# Reading a nanobody interface on a *Lactobacillus* acetyltransferase domain

Gly39 is the most distinctive residue of this site on the target. Having no side chain, it leaves its backbone open to a partner. Ala40, beside it, is almost as small, and the surroundings are rich in positive charge: Arg58, Lys41, Lys61, Lys64 and Arg113. Glu5 and Glu36 supply negative charge nearby.

The target is a maltose/galactoside acetyltransferase domain-containing protein from *Lactobacillus*, and the sequence shown may be one domain of it. The binder is a nanobody, numbered sequentially along its chain.

Target sequence: MESNEIHQIIEQNQRLLQNLNTQRHCECEIRQLISEIIGAKISDSVEIRLPFFTDYGRNIKFGKDIFINFNVTMVDLGGIVIEDHVFIGPGAYLISVNHMIDPKRRKELILKRVHLEKMFGLELVLRFYQE

Starting nanobody sequence: QVQLQESGGGLVQAGGSLRLSCAASGRTGSINSMGWFRQAPGKEREFVATIYWKSGGTYYTDSVKGRFTISRDNAKNTVYLQMNSLKPDDTAVYYCAATQNNFLISRDAEYWLYWGQGTQVTVSS

Modelled complex:
């Protein structure tokens, strides 16, 4: 996917996120808006509390029977997979992107997939919080 | 949003062929994959075939391998399903589906966001 297309998608999704996080919504509307942000349908068994943040959105995959508490941020260029039955506590940061440590390559991005499973979901919420 | 329009369904004798088309319109610039599902009377919607937009990779359910071919025309944002050696068991409403998510679970209809209205395919014996 070209860099210009990624930036266009990020810009579009930031407008959707503004609507999502500043207007009143029922659970079905939250799922519908986030489905548009991520480009895939979200199971009715997924509950996401607001505010919710992401930048790209299209590299997030939700399983079934998931709960995500408020103030969760997903930086997903490297990919984020949330497996079935995962619970994510408030304020969690899921970061699939970093910068190269080598000063000569500092503008380059390291993309690493974040993969949360039922057991990891509980532990990752505590470990990935990077206020 | 993405809108999908199927065409090409109809009545055909067993052993015959049909070609289905699905044209995508709207915000099509980041479509990751498109595919075909079908639903026979009294049955659940089942996966038939998918094609990934960037790689061109194709995947088929076992019952259609060697008989059906999915292809694409990226300039027209259109996918095709060439159905050869048709059997009465292929009778169904065929649905086009699309996703813009890069991590699609391609065989599960529940995860596809955009759907066409369906086109009827009837294979007589």
């Amino acid at each position: 996917m070209e860099s210009n297309e990624i930036h266009q998608i990020i810009e579009q999704n930031q407008r959707l996120l503004q609507n999502l996080n500043t207007q009143r919504h029922c659970e079905c509307e939250i799922r519908q808006l986030i489905s548009e942000i991520i480009g895939a349908k979200i199971s009715d068994s997924v509950e996401i509390r607001l505010p919710f943040f992401t930048d790209y959105g299209r590299n997030i995959k939700f399983g079934k029977d998931i709960f995500i508490n408020f103030n969760v941020t997903m930086v997903d260029l490297g990919g984020i997979v949330i497996e079935d039955h995962v619970f994510i506590g408030p304020g969690a940061y899921l970061i699939s992107v970093n910068h190269m440590i080598d000063p000569k390559r500092r503008k380059e991005l390291i993309l690493k997939r974040v993969h949360l499973e039922k057991m990891f979901g509980l532990e990752l919420v505590l470990r990935f919080y990077q206020e | 949003q993405v809108q999908l329009q199927e065409s090409g369904g109809g009545l055909v004798q067993a052993g015959g062929s049909l070609r289905l088309s699905c044209a995508a319109s709207g915000r099509t610039g980041s479509i990751n994959s498109m595919g075909w599902f079908r639903q026979a009377p009294g049955k659940e919607r089942e996966f038939v075939a998918t094609i990934y937009w960037k790689s061109g990779g194709t995947y088929y359910t076992d019952s259609v391998k060697g008989r059906f071919t999915i292809s694409r025309d990226n300039a027209k944002n259109t996918v095709y399903l060439q159905m050869n050696s048709l059997k009465p068991d292929d009778t169904a409403v065929y649905y086009c589906a699309a996703t813009q998510n890069n991590f699609l679970i391609s065989r599960d209809a529940e995860y596809w966001l955009y759907w066409g209205q369906g086109t009827q395919v009837t294979v007589s014996s």

In the starting model, the nanobody's third loop (CDR3) did most of the work. Its Thr99, Gln100 and Asn101 hydrogen-bonded with target Gly39, while Leu113 lay against Gly39, Ala40 and Lys41. Asn102 met Arg58 and Asn59, Phe103 covered a patch including Asn59 and Lys61, and Glu110 formed a salt bridge with Lys64. From the first loop (CDR1), Ser30 reached Glu5 and Arg58.

All structures here are models, and the binding effects were predicted by scoring those modelled interfaces, not measured. Each variant was compared with the working design, meaning the best one so far.

## p.Tyr111Phe with p.Leu113Arg

This variant changed two neighbouring CDR3 positions, and its predicted affinity was lower. The working design stayed as it was. Tyr111 had paired backbone to backbone with target Lys41, and Leu113 had rested on Gly39, Ala40 and Lys41. The model placed neither replacement reliably. Arginine probably suited this spot poorly because it brought a positive charge towards Lys41, but the two mutations were not separated.

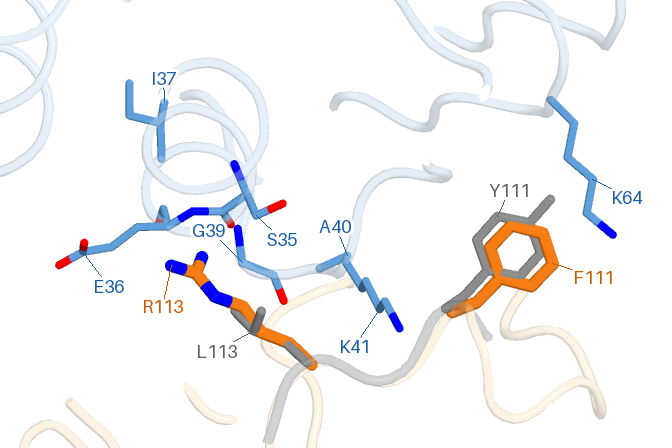
Close-up of p.Tyr111Phe and p.Leu113Arg laid onto the earlier design's pose, with the old side chains gray, the new ones orange and target residues including Gly39, Ala40 and Lys41 blue. In every panel, a dashed line is a polar contact in that particular model; the text goes by what most predictions agree on, which may be fewer bonds.

## p.Gly29Ser with p.Asn102Pro

One mutation fell in CDR1 and the other in CDR3. The predicted effect was negative, so neither was kept. Gly29 had made only marginal contact with target Glu5. Asn102 had done more, pairing with the backbone of Arg58 and hydrogen-bonding to Asn59. No dependable contacts were modelled for either new residue. Proline's side chain cannot hydrogen-bond as asparagine's can, which may have contributed to the loss.

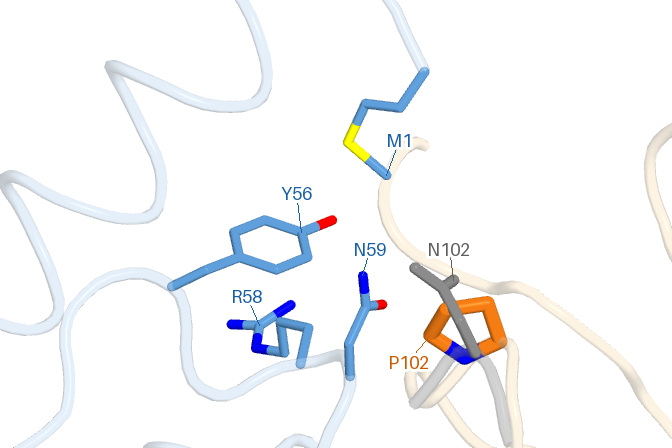
Close-up of p.Asn102Pro, with target residues Met1, Tyr56, Arg58 and Asn59.

## p.Ser30Asp with p.Phe103Met

Here a CDR1 serine became acidic and a CDR3 aromatic became a flexible, apolar chain. Predicted affinity came out lower, and the working design was retained. Ser30 had used its backbone to hydrogen-bond to target Glu5 and had also bonded to Arg58. Phe103 had lain against Asn59, Lys61, Gly79 and Arg113. The new residues could not be placed with confidence. Aspartate may have been unwelcome near the like-charged Glu5, though the share owed to methionine is unknown.

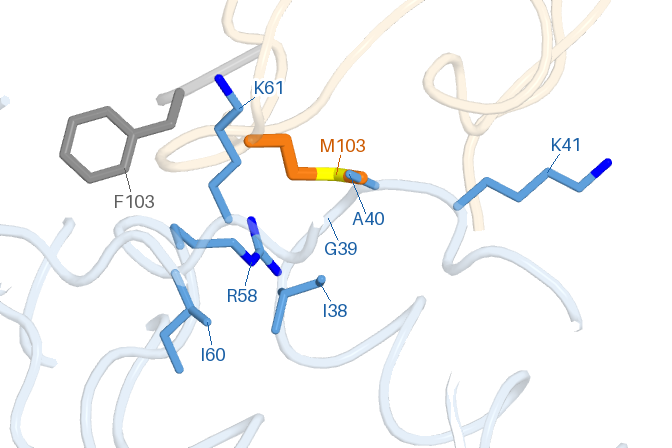
Close-up of p.Phe103Met laid onto the earlier design's pose, with target residues including Arg58, Ile60 and Lys61.

## p.Leu113Gly

This mutation stood alone, and it lowered predicted affinity, so Leu113 remained. The leucine had covered target Gly39, Ala40 and Lys41 with an apolar side chain. Glycine has none to offer, and its placement in the model was uncertain. Loss of that apolar cover is the likely reason for the drop.

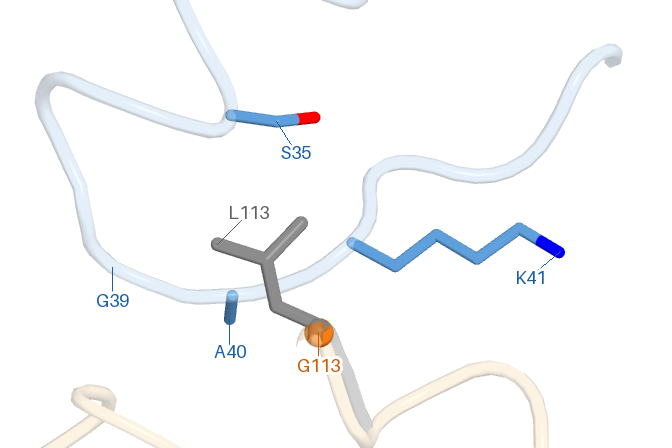
Close-up of p.Leu113Gly laid onto the earlier design's pose, with target residues Ser35, Gly39, Ala40 and Lys41.

## p.Asn101Leu with p.Ile105Gln

Two CDR3 residues exchanged character, one turning apolar and the other polar. The variant was predicted to bind less well and was set aside. Asn101 had been a hub: its side chain hydrogen-bonded to the backbone of target Ile38, Arg58 and Ile60, while its own backbone paired with Gly39. Ile105 had only grazed Lys61. Neither replacement had a trustworthy position. Leucine's side chain cannot form hydrogen bonds, which probably mattered, although the glutamine may have played a part.

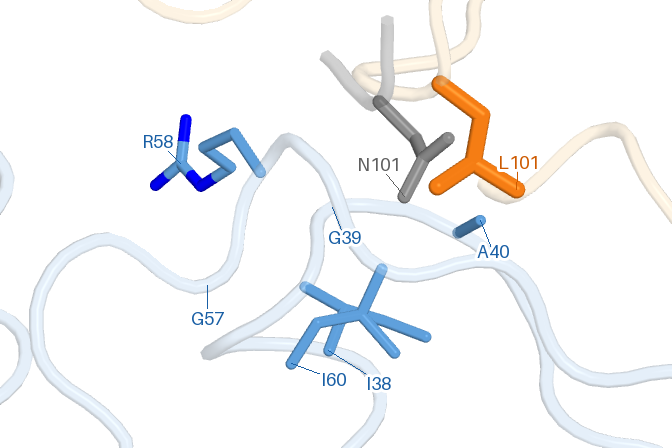
Close-up of p.Asn101Leu laid onto the earlier design's pose, with target residues including Ile38, Gly39, Arg58 and Ile60.

## p.Tyr111Ile

With this single mutation, predicted affinity was again lower, and Tyr111 was kept. Its known contact was the backbone pairing with target Lys41, and the model gave no firm placement for isoleucine there. Isoleucine lacks both the aromatic ring and the hydroxyl group. Which of these mattered cannot be read from the contacts, since none was listed for the tyrosine side chain.

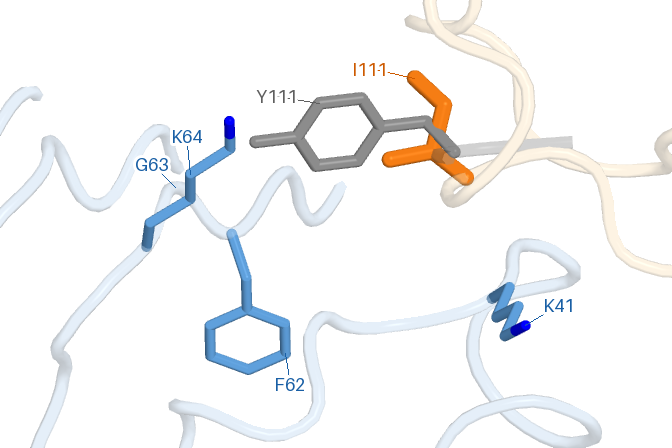
Close-up of p.Tyr111Ile, with target residues Lys41, Phe62, Gly63 and Lys64.

## p.Tyr111Phe with p.Leu113Trp

Phenylalanine returned at position 111, this time beside a tryptophan at 113. The predicted effect was negative and the working design did not change. The contacts at stake were the backbone pairing with target Lys41 and the leucine's cover over Gly39, Ala40 and Lys41. Both new side chains were left without a reliable pose. Tryptophan is much larger than leucine and may have fitted poorly, but this pair does not isolate it.

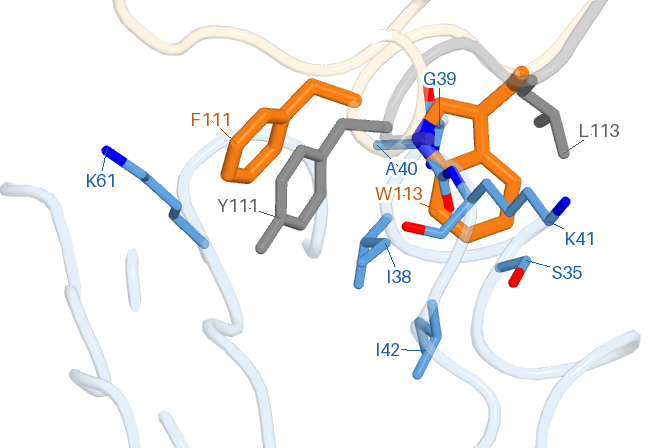
Close-up of p.Tyr111Phe and p.Leu113Trp laid onto the earlier design's pose, with target residues including Gly39, Ala40 and Lys41.

## p.Gly29Ser with p.Ile105Asp

The CDR1 serine came back, now joined by an acidic residue in CDR3. Predicted affinity was higher, and both mutations entered the working design. Gly29 had brushed target Glu5 and Ile105 had brushed Lys61; afterwards, neither new residue held a steady contact. Aspartate's negative charge may have suited the generally basic surroundings, even without a defined partner. The separate contributions remain unknown.

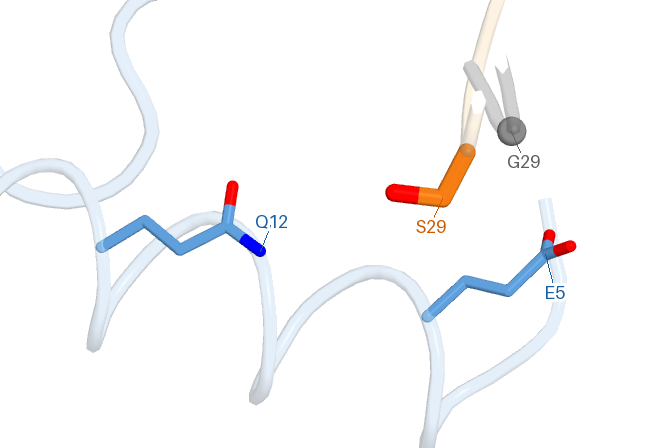
Close-up of p.Gly29Ser, with target residues Glu5 and Gln12.

## p.Ser30Glu with p.Leu113Tyr

This variant paired an acidic CDR1 residue with an aromatic one in CDR3. It was predicted to bind less well than the working design, which stayed in place. Ser30 had by then only skimmed target Ile9 and Arg58, whereas Glu30 formed a salt bridge with Arg58. Tyr113 still covered Ser35, Ala40 and Lys41, but exchanged Gly39 for Glu36. The new salt bridge did not rescue the pair. Tyrosine is bulkier and more polar than leucine, a possible reason for the poorer result.

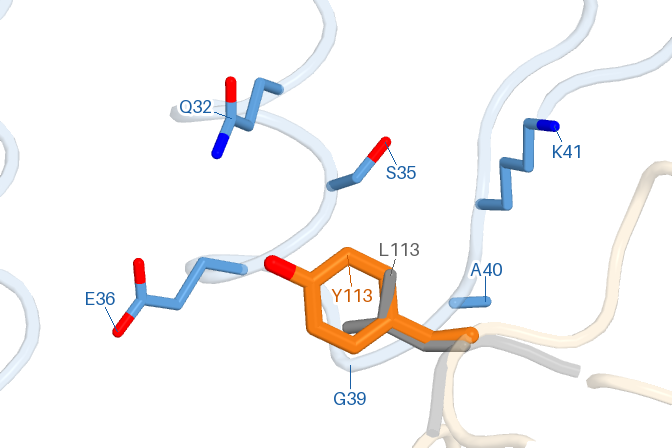
Close-up of p.Leu113Tyr, with target residues including Ser35, Glu36, Gly39, Ala40 and Lys41.

## p.Asn102Arg

Arginine replaced asparagine with no other change, and predicted affinity fell. Asn102 therefore stayed. The backbone pairing with target Arg58 survived, and Arg102 gained a hydrogen bond to Tyr56 along with contact against Tyr56 and Asn59. What disappeared was the hydrogen bond to Asn59. A second positive charge close to Arg58 was probably unfavourable, enough to outweigh the added contact.

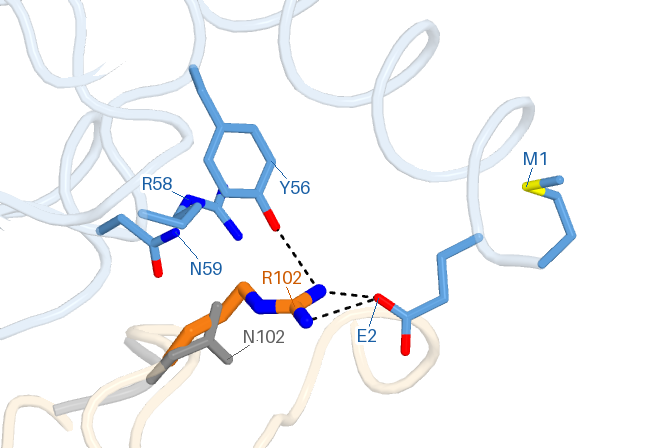
Close-up of p.Asn102Arg, with target residues including Tyr56, Arg58 and Asn59.

## p.Asn32Tyr with p.Phe103Leu

A tyrosine entered CDR1 while the CDR3 phenylalanine became leucine. Predicted affinity was much higher, and both mutations were carried forward. Position 32 had no steady target contact before or after. At 103, phenylalanine had spread over target Asn59, Lys61, Gly79, Val81 and Arg113; leucine covered a smaller set, Asn59, Ile60 and Lys61. Leucine remained apolar while taking up less room, which may have helped. Still, the contacts do not account for so large a gain, nor do they divide it between the mutations.

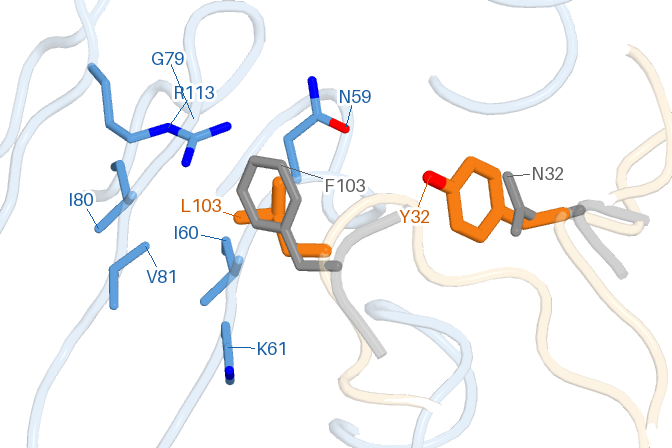
Close-up of p.Phe103Leu and p.Asn32Tyr, with target residues including Asn59, Ile60, Lys61 and Arg113.

## p.Gly57Asp

This single mutation in the binder's second loop (CDR2) raised predicted affinity and joined the working design. Neither Gly57 nor Asp57 of the binder had a steady target contact. Elsewhere, Ser30 now lay against target Ile9, Leu104 touched Lys61, and Asp108 formed a salt bridge with Lys61. In exchange, the hydrogen bonds of Thr99 and Gln100 with Gly39, and of Glu110 with Ser43, were lost. An added negative charge may suit a target surface with so many basic residues, but no direct contact demonstrates it.

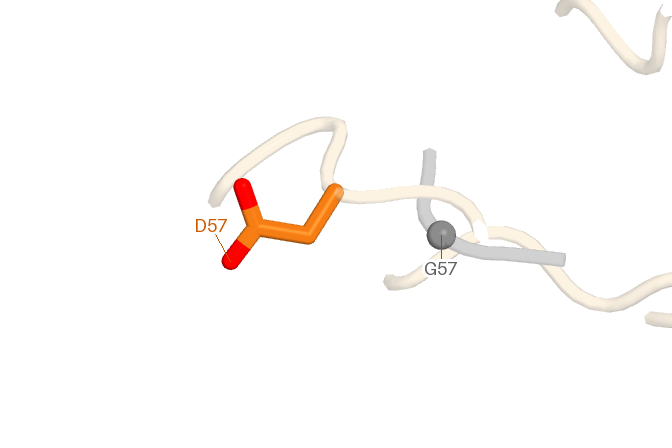
Close-up of p.Gly57Asp, where no target residue lies close enough to be drawn.

## p.Asn102His with p.Tyr111His

Histidine was introduced at two CDR3 positions at once. The predicted effect was strongly negative, and neither mutation was retained. His102 kept the backbone pairing with target Arg58 and the hydrogen bond to Tyr56, and it added contact with Tyr56, but it lost the bond to Asn59. His111 kept the backbone pairing with Lys41 and gained a side-chain hydrogen bond to that residue's backbone. Gln100 also settled against Arg58. With so much preserved, the contacts alone do not explain the size of the drop.

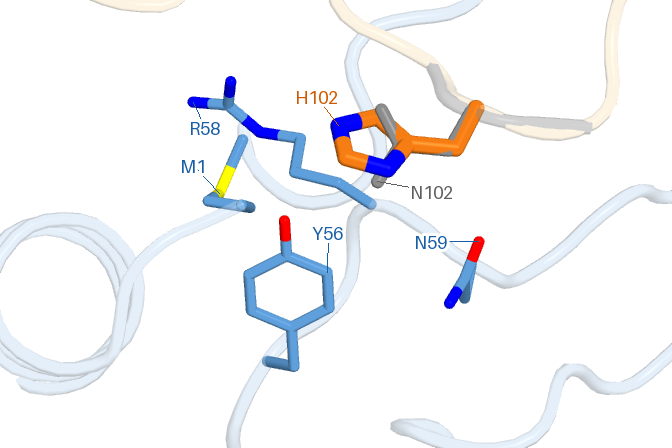
Close-up of p.Asn102His, with target residues Met1, Tyr56, Arg58 and Asn59.

## p.Ser29Gly with p.Gln100Asn

One mutation returned position 29 to glycine, and the other shortened a CDR3 side chain. Predicted affinity was much lower, so Ser29 and Gln100 stayed. Both had been peripheral: Ser29 scarcely met target Glu5, and Gln100 had only slight contact with Gly39 and Arg58. The replacements had no reliable placement. Such weak starting contacts give little basis for explaining a large loss, and the two changes cannot be told apart.

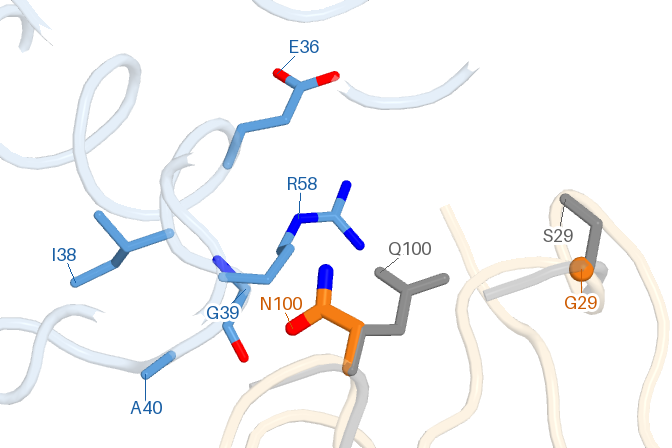
Close-up of p.Gln100Asn and p.Ser29Gly laid onto the earlier design's pose, with target residues including Gly39, Ala40 and Arg58.

## p.Tyr111Trp

Tryptophan, the largest aromatic residue, was tried alone at position 111. Predicted affinity was lower, and the tyrosine remained. The backbone pairing with target Lys41 held, and the new ring made added contact with Lys41, Ser43 and Lys64; Gln100 also moved against Arg58. More contact thus came with a poorer prediction. Tryptophan's greater bulk may have carried a cost that the contacts do not show.

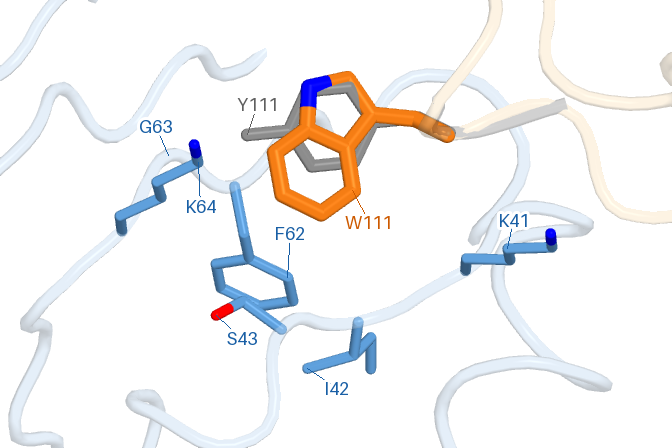
Close-up of p.Tyr111Trp, with target residues including Lys41, Ser43 and Lys64.

## p.Asn102Ile with p.Asp108Glu

An apolar residue replaced Asn102, and the acid at 108 became one carbon longer. The variant was predicted to bind far less well, leaving the working design unchanged. Asn102 had hydrogen-bonded to target Tyr56 and Asn59 as well as pairing with Arg58's backbone, and Asp108 had held a salt bridge with Lys61. Neither replacement was confidently placed. Isoleucine's side chain cannot hydrogen-bond, a likely part of the loss; glutamate kept the charge, but its effect was not isolated.

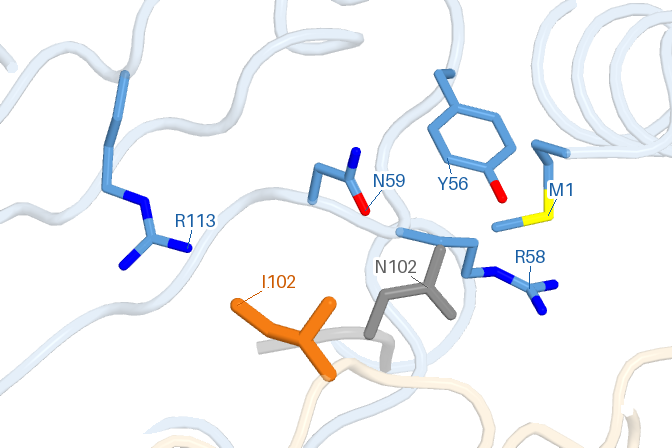
Close-up of p.Asn102Ile laid onto the earlier design's pose, with target residues including Tyr56, Arg58 and Asn59.

## p.Ser30Glu with p.Leu113Val

Glutamate reappeared at position 30, now with a smaller apolar residue at 113. Predicted affinity was much lower, and neither mutation was kept. Glu30 still lay against target Ile9 and exchanged the serine's hydrogen bond to Arg58 for a salt bridge. Val113 touched only Ala40, whereas Leu113 had also covered Gly39 and Lys41. Valine's smaller side chain probably gave up useful cover, though the glutamate may also have contributed.

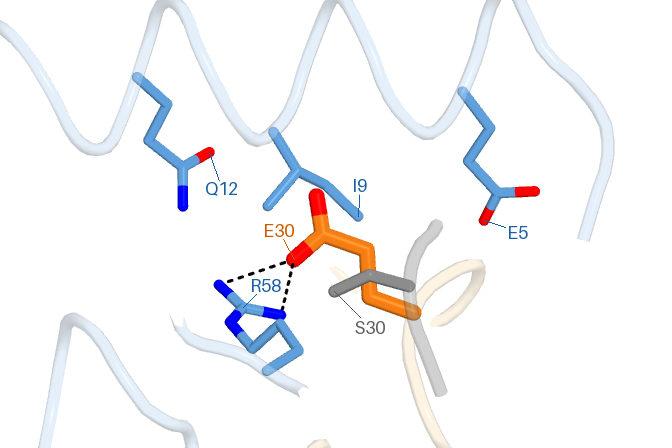
Close-up of p.Ser30Glu, with target residues Glu5, Ile9, Gln12 and Arg58.

## The final design

The best design was the working design that had taken in p.Gly29Ser, p.Ile105Asp, p.Asn32Tyr, p.Phe103Leu and p.Gly57Asp. Its predicted affinity was much higher than that of the starting nanobody, and its interface was modelled with confidence. Whether it binds in reality is unknown.

Final nanobody sequence: QVQLQESGGGLVQAGGSLRLSCAASGRTSSIYSMGWFRQAPGKEREFVATIYWKSGDTYYTDSVKGRFTISRDNAKNTVYLQMNSLKPDDTAVYYCAATQNNLLDSRDAEYWLYWGQGTQVTVSS

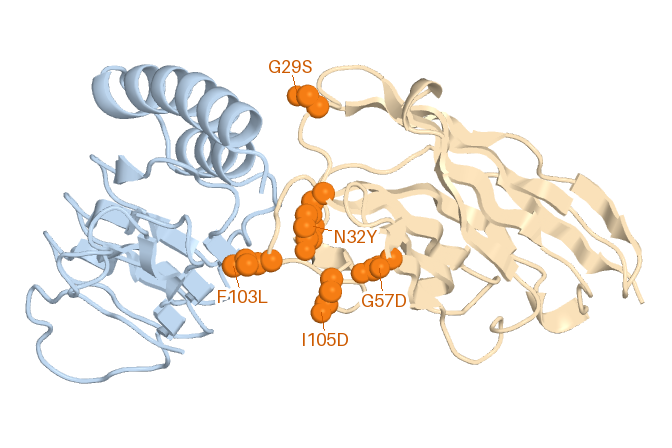
The whole final complex, with the target pale blue, the binder pale orange and the side chains that differ from the start shown as orange spheres.

## What this target wants from a binder

The predictions favored a CDR3 that combined precise polar contacts with compact apolar cover. Near target Gly39 and Ala40, they favored leucine at binder position 113. Glycine alone lowered predicted affinity, and arginine, tryptophan, tyrosine and valine all appeared in poorer variants, though each came with another mutation. A mid-sized apolar side chain looks best there.

Asparagine was favored at 101 and 102. Asn101 reached the backbone of target Ile38 and Ile60 in the final model, and Asn102 bonded to Tyr56 and Asn59 while pairing with Arg58. Arginine at 102 was unfavorable by itself; proline, histidine and isoleucine were seen only in combinations that did worse, as was leucine at 101. Tyrosine was favored at 111, where isoleucine and tryptophan each failed to improve the prediction alone. The reason is unclear, because the contact seen with Lys41 ran through the backbone.

At 103, leucine came with a large predicted gain, but it arrived together with Tyr32, so the credit is shared. Methionine there belonged to a poorer pair.

Acidic residues seem to suit the basic side of the site. The final model showed Asp108 bridging to Lys61 and Glu110 to Lys64, and Asp57 helped the prediction without touching the target. Asp105 came with a gain shared with Ser29. Placement still matters: acids at position 30, near target Glu5, appeared only in poorer variants, even when they formed a salt bridge with Arg58. Elsewhere, the final model put positive charge opposite the target's acids, with Arg27 meeting Glu36 and Lys54 meeting Glu5, though neither position was varied.

The predictions therefore advise against adding positive charge beside Arg58, exchanging the key asparagines for apolar residues, or trimming or enlarging Leu113. They also caution against judging a mutation by its new contacts alone: Trp111 and Arg102 both gained some, and both were predicted to bind less well.